Shaping a minibinder against a RelE/StbE family toxin

The surface this binder covers combines helices rich in lysine and glutamate with a neighbouring strand and loop, mixing charges, hydrophobic side chains and exposed backbone. It belongs to a bacterial mRNA interferase toxin of the RelE/StbE family, part of a type II toxin-antitoxin system.

Target sequence: MLRIIFKTAMGSWQLKMAKTFKEILEDLKKADKKRYKKLVEKLELFTKELLEALEKGKPVSKKYRLHQLQNFRYKGILYPDAYDAHLGGDTLLIFLIDKSSKTVIYLFLGSHSELFK

Starting binder, 65 residues: MIVILVAPREDGEEVVKRWARRRYGPDALVMVFIDENGRAVVYVLDDKGRERRIRLRVRFVPRRQ

The predicted pose of the binder on its target:
Amino acid sequence: MLRIIFKTAMGSWQLKMAKTFKEILEDLKKADKKRYKKLVEKLELFTKELLEALEKGKPVSKKYRLHQLQNFRYKGILYPDAYDAHLGGDTLLIFLIDKSSKTVIYLFLGSHSELFK
Amino acid sequence: MIVILVAPREDGEEVVKRWARRRYGPDALVMVFIDENGRAVVYVLDDKGRERRIRLRVRFVPRRQ
């Protein structure tokens, strides 16, 4: 069956992945490929919704519990404008939204205990 | 310009993901966004950690009959 594809959510918004994010993914792939594949699936679903929401000025589903972090610090570095989304299974995605360049930057993945030590 | 043909009973996103994984690795992170006009953006993080953004066209082959 041919599926009619929704309107593009990617017109003006783009995604970038920080080096830290890529390193976390590579470490997970080496350590637990099955968990990595499930996480990739969750990332795709969230990313589709996030970019569409940004393009149309809409919120994402409440299940992601998307919210801005106040003063997120990771290994001594402050990220004052970071966002947190819950991808399920105690997995958090930390990212930036740069409205001036219409760019989302994925920074970190991990459990609450791993990211908020 | 890459053009990917999608058969009548196939899911366009799954066809593009298969194409991307053949090219960039079976464990690559692949995210596919296809609009109503068949324009697609594919985000890939390949097996060597390289990030790619690919623009391509998808054409849906009509059913005979």

All the structures and binding outcomes here come from computation, and none from measurement. Each trial mutates the template, the best design so far, and is compared with it. Mutations are always in the binder, and target residues are marked as such.

What does R53Q do on the fourth strand? Result: predicted binding is essentially unchanged. The arginine's hydrogen bond to target Q14 disappears, and the glutamine only grazes target M10, while binder V41 picks up target A9. That bond appears dispensable, and the template stays.

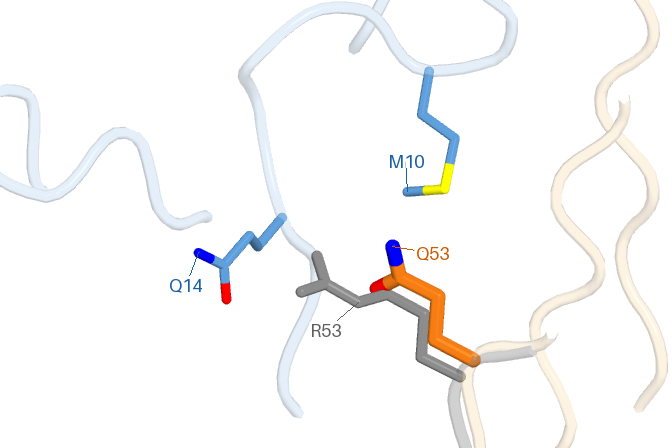
R53Q beside target M10 and Q14, with the old side chain in gray, the new one in orange and target residues in blue. In every panel, a dashed line is a polar contact in that particular model; a bond that most other predictions lack is treated as absent in the text.

How does Y43D+L45V+F60L fare? Result: a predicted loss, with no reliable placement of the binder. On the third strand, Y43 lies against target M10 and L15 and hydrogen-bonds to the L15 backbone, while L45 touches target K22. F60 has no lasting contact. Shorter side chains may fail to reach these partners, though no one mutation can be blamed.

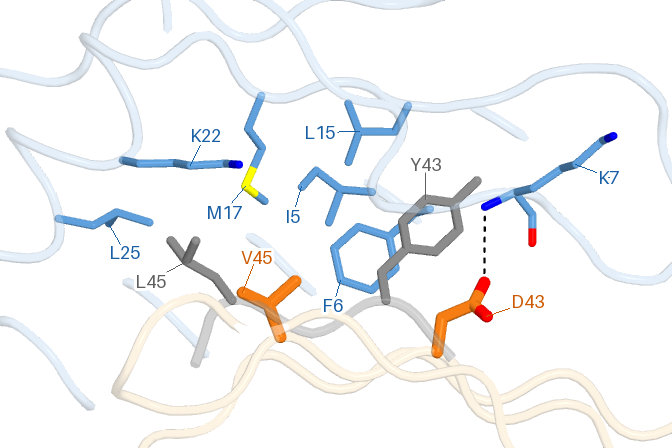
Y43D+L45V, with target residues including L15, M17, K22 and L25.

What about F33Q on the second strand? Result: predicted binding is improved. The phenylalanine rests on target M10, T47 and K48, whereas the glutamine meets target M10 and L51 in a shifted pose. Binder R21 gains a salt bridge to target E44, the V30 backbone hydrogen-bonds to that same glutamate, and binder E13 is no longer near its like charge. The smaller, polar side chain may permit a better seating overall. F33Q enters the template.

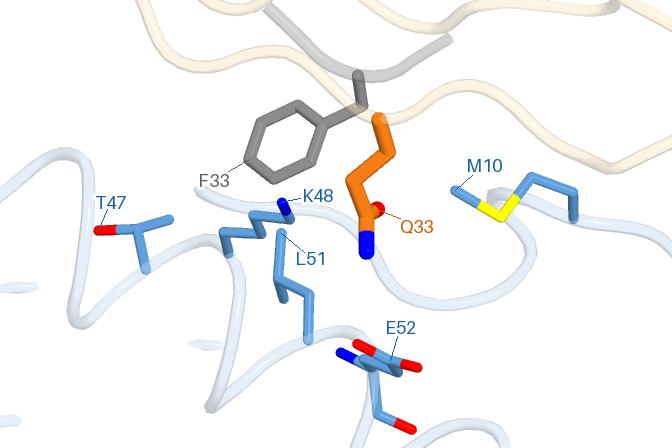
F33Q among target M10, T47, K48 and L51.

Does L5D+Y43K change anything? Result: predicted affinity holds about level. Position 5 makes no steady contact either way. In the shifted pose, Y43 bonds to the target W13 backbone and lies on target Q14 and L15. Lysine instead bonds to the L15 backbone and touches target M17, while binder E51 and R53 each lose a hydrogen bond. The exchange seems even, and neither mutation is kept.

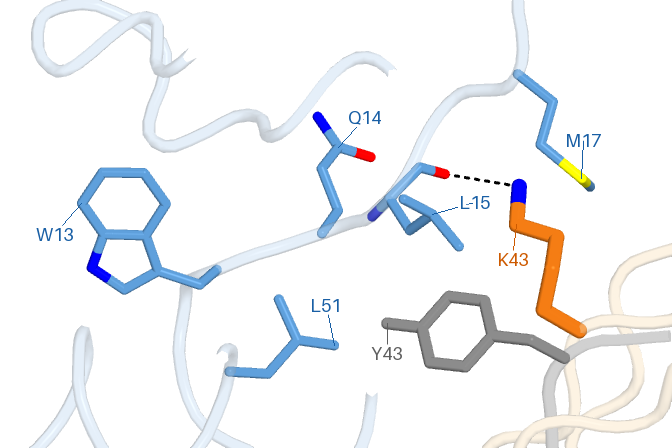
Y43K near target W13, Q14, L15 and M17.

What happens with E13Q+M31F? Result: predicted affinity falls sharply, and the pose becomes uncertain. E13, on the binder's helix, forms a salt bridge with target K48. M31, on the second strand, nestles against target L15, E44 and T47. Either the missing charge or the rigid ring could be responsible.

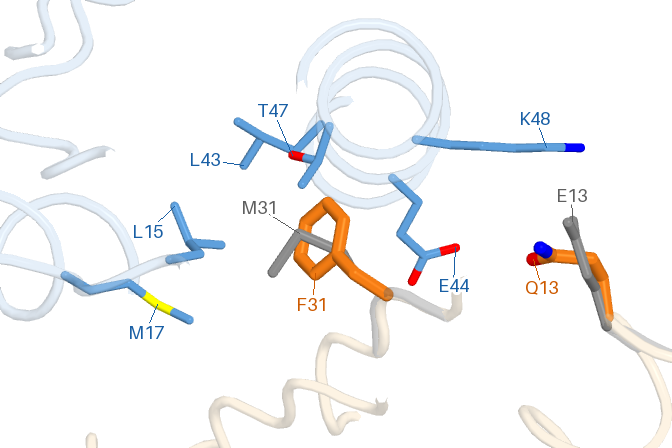
E13Q+M31F laid onto the template's pose, with target L15, E44, T47 and K48.

And M31F alone? Result: a large predicted loss, again without a dependable pose. This mutation is enough to account for the previous outcome. In these surroundings, a ring may not fit where flexible methionine does.

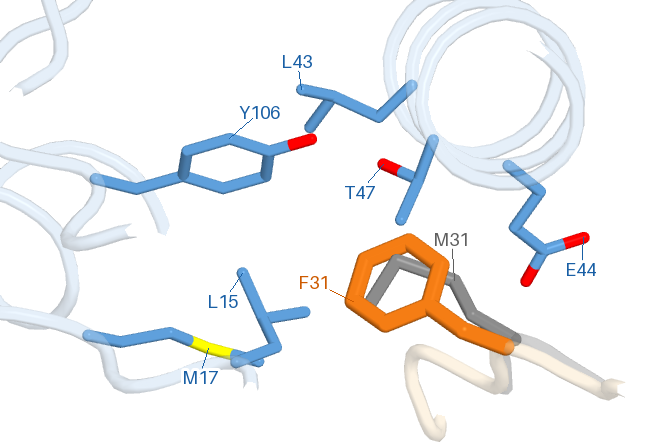
M31F amid target L15, M17, L43, E44 and T47.

What does M31F+Y43K give? Result: a better predicted binder. F31 keeps methionine's partners and adds target M17, while K43 bonds to the target L15 backbone and also touches M17. A few contacts go, including binder D47's salt bridge to target K29. Only Y43K separates this from the previous trial, so the ring's value depends on position 43. Plausibly, two aromatics crowd each other around target L15 and a slender lysine makes room. Both mutations are carried forward.

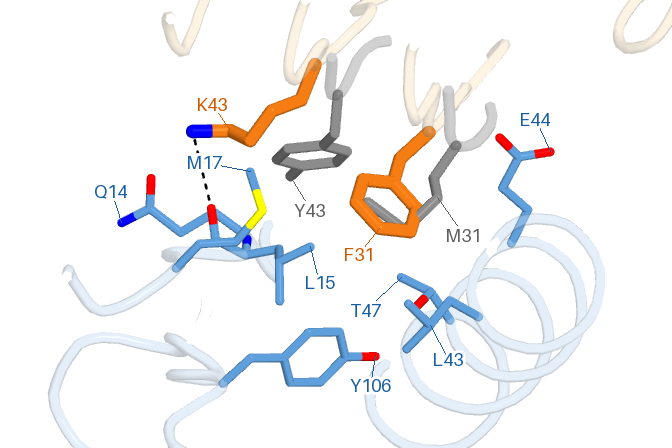
M31F+Y43K with target L15, M17, L43, E44 and T47.

Where does R39S+L45N+R53K land? Result: it ranks far lower. Position 39 has no steady contact, and position 53 gives up only a glancing one with target Q14. L45 leaves target K22, the asparagine touching target M17 instead, and binder K43 loses M17. Replacing leucine's hydrophobic contact with a polar amide is a likely cause, but it is not tested alone.

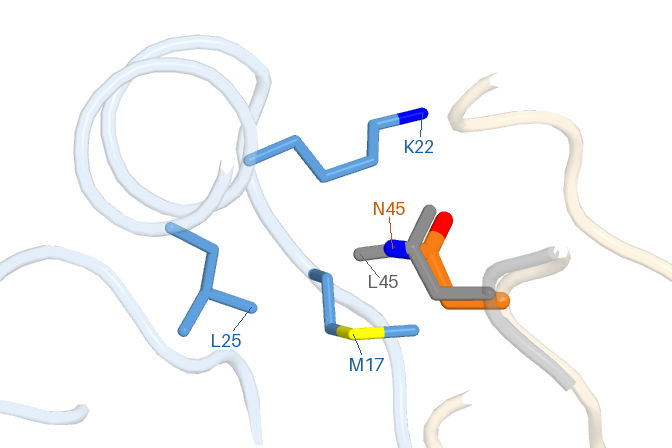
L45N near target M17, K22 and L25.

How does E13Q do by itself? Result: a predicted gain. Glutamine gives up the salt bridge but still lies against target K48, and binder F31 now reaches target L43. Exposed salt bridges often contribute little, and the extra packing may help, though the contacts do not fully explain the gain. E13Q joins the template.

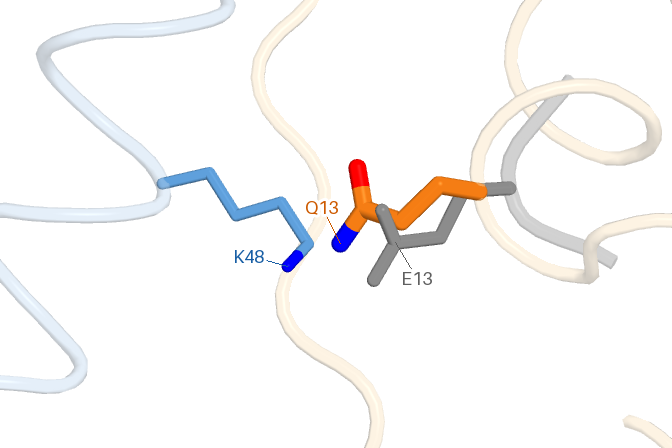
E13Q beside target K48.

What follows from D27R+Q33H? Result: predicted binding is greatly reduced, with no trustworthy pose. D27, in a loop, pairs with target K33 and K37 and makes a backbone hydrogen bond to target Y36. Arginine would set a positive charge against both lysines. Histidine may also disturb Q33, which in this template bonds to the target W13 backbone and touches target L51.

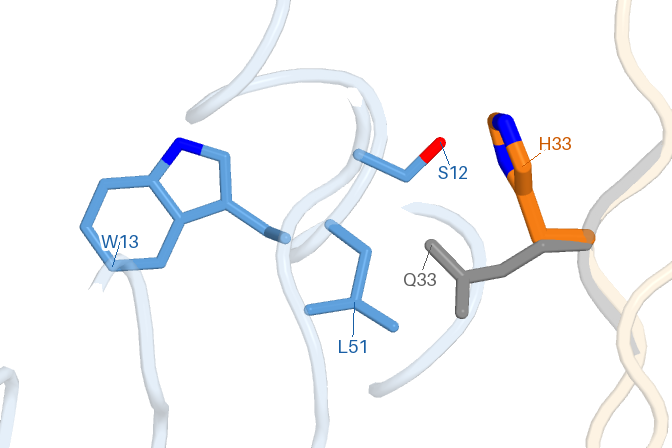
Q33H laid onto the template's pose, near target S12, W13 and L51.

What is the effect of F31W+K43L? Result: a much poorer predicted binder, with no settled position. F31 is already surrounded by target L15, M17, L43, E44 and T47, so tryptophan may be too large. Leucine's side chain cannot make lysine's hydrogen bond to the target L15 backbone. Either could matter.

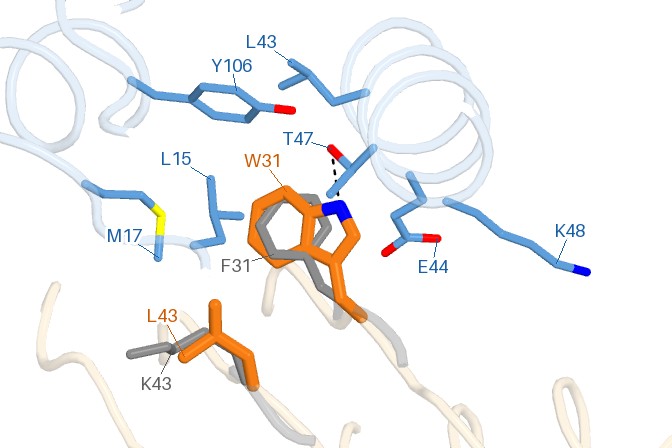
F31W+K43L with target L15, M17, L43, E44 and T47.

How about D27V+L29F+E36Q? Result: a steep predicted loss, and the binder cannot be placed with confidence. Valine removes the charge facing target K33 and K37. Phenylalanine adds bulk where L29, on the second strand, fits against target V40, L43 and E44. E36 has no steady contact, so the other two are likelier causes.

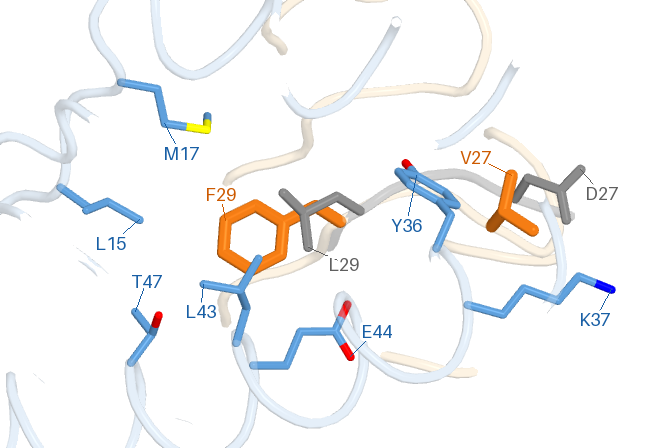
D27V+L29F with target residues including Y36, K37, L43 and E44.

What does K17Y+V30H+D47Y do? Result: it ranks much lower and lacks a reliable pose. Binder K17 forms a salt bridge with target E44, which the V30 backbone also engages, and D47 has a backbone hydrogen bond with target K29. Losing the positive charge and adding rings may disrupt this arrangement, but the effects cannot be separated.

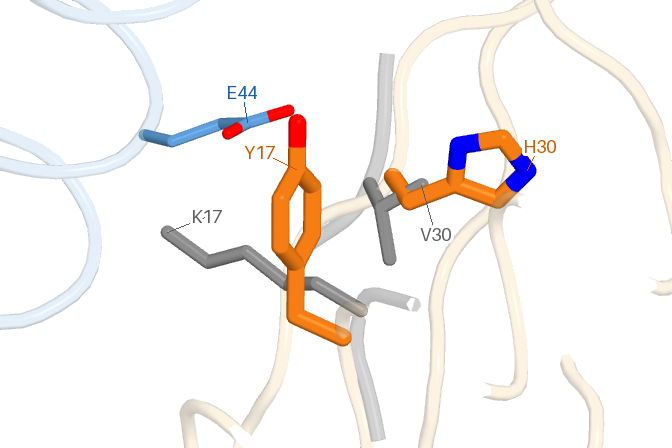
K17Y+V30H laid onto the template's pose, beside target E44.

How does L5D+R53Q+I54V compare? Result: predicted affinity rises. None of these strand positions steadily touches the target before or after, and binder F31 loses target M17, so the contacts offer no explanation. An effect on the binder's own fold or overall charge is possible. All three are kept, with no individual credit.

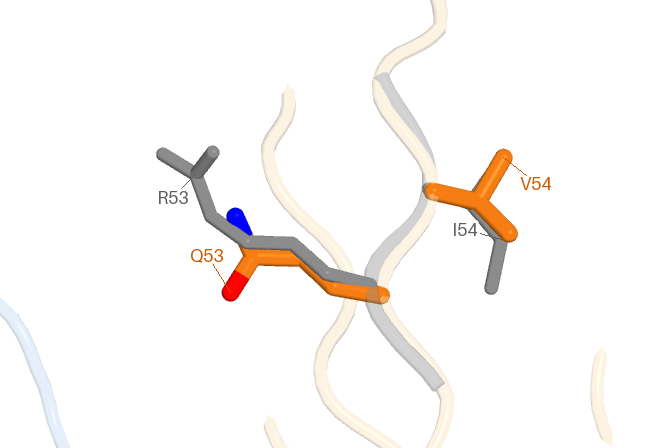
R53Q+I54V, with no target residue close enough to draw.

What about E51Q on the fourth strand? Result: predicted binding is strongly reduced. Glutamine still touches target M17, and binder K43 gains target L15, but the salt bridge to target K22 is gone. Since the two side chains are similar in shape, the charge is probably what counts here. E51 stays.

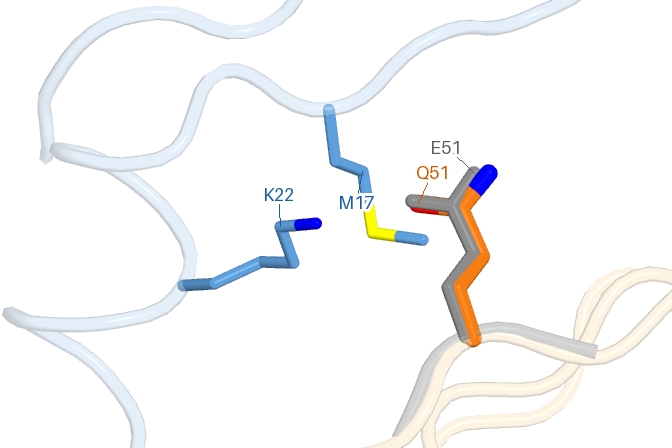
E51Q beside target M17 and K22.

What happens with A28R in the loop before the second strand? Result: a large predicted loss, with the pose in doubt. Alanine just brushes target Y36, V40 and E44. A long, positive side chain may be hard to accommodate here, next to where binder D27 meets the target's lysines.

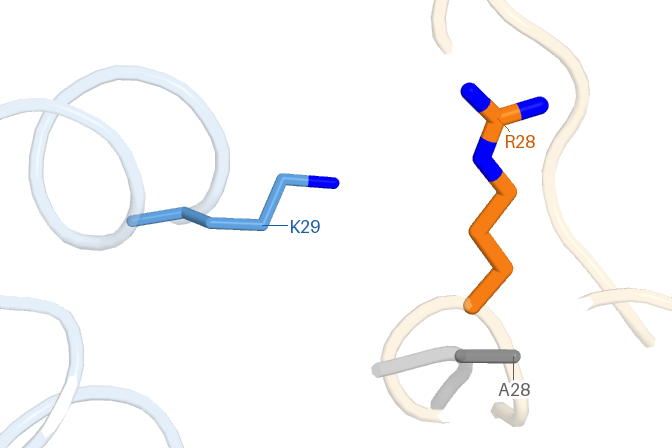
A28R laid onto the template's pose, with target K29.

The best design overall carries L5D+E13Q+M31F+F33Q+Y43K+R53Q+I54V. It ranks far higher than the start, and its interface is predicted with confidence.

Final sequence: MIVIDVAPREDGQEVVKRWARRRYGPDALVFVQIDENGRAVVKVLDDKGRERQVRLRVRFVPRRQ

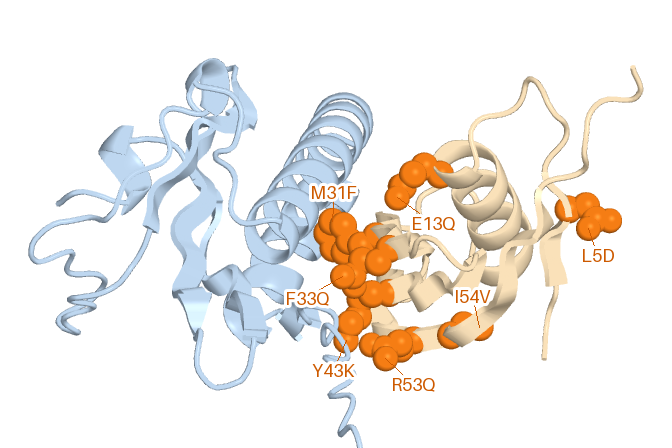
The final complex, with the target in pale blue, the binder in pale orange and side chains that differ from the start as orange spheres.

The predictions favor a closely fitted hydrophobic centre, with binder L29 and F31 covering target L15, V40, L43, E44 and T47. Phenylalanine at 31 is favored when paired with lysine at 43, which bonds to the target L15 backbone. Glutamine suits position 33, by target W13 and L51, and position 13, against target K48.

Around that centre, the predictions favor complementary charges: binder E51 for target K22, D27 for target K33 and K37, and K17 and R21 for target E44. Only E51 among these is tested alone. Binder L45 adds packing on target K22, while V30 and D47 contribute backbone-mediated hydrogen bonds to target E44 and K29.

The clearest things to avoid are neutralizing E51, placing arginine at 28, and combining F31 with Y43. Larger rings at 29 or 31, a shorter residue at 45 and removal of D27's charge also look unfavorable in the predictions, though that evidence comes only from combined mutations.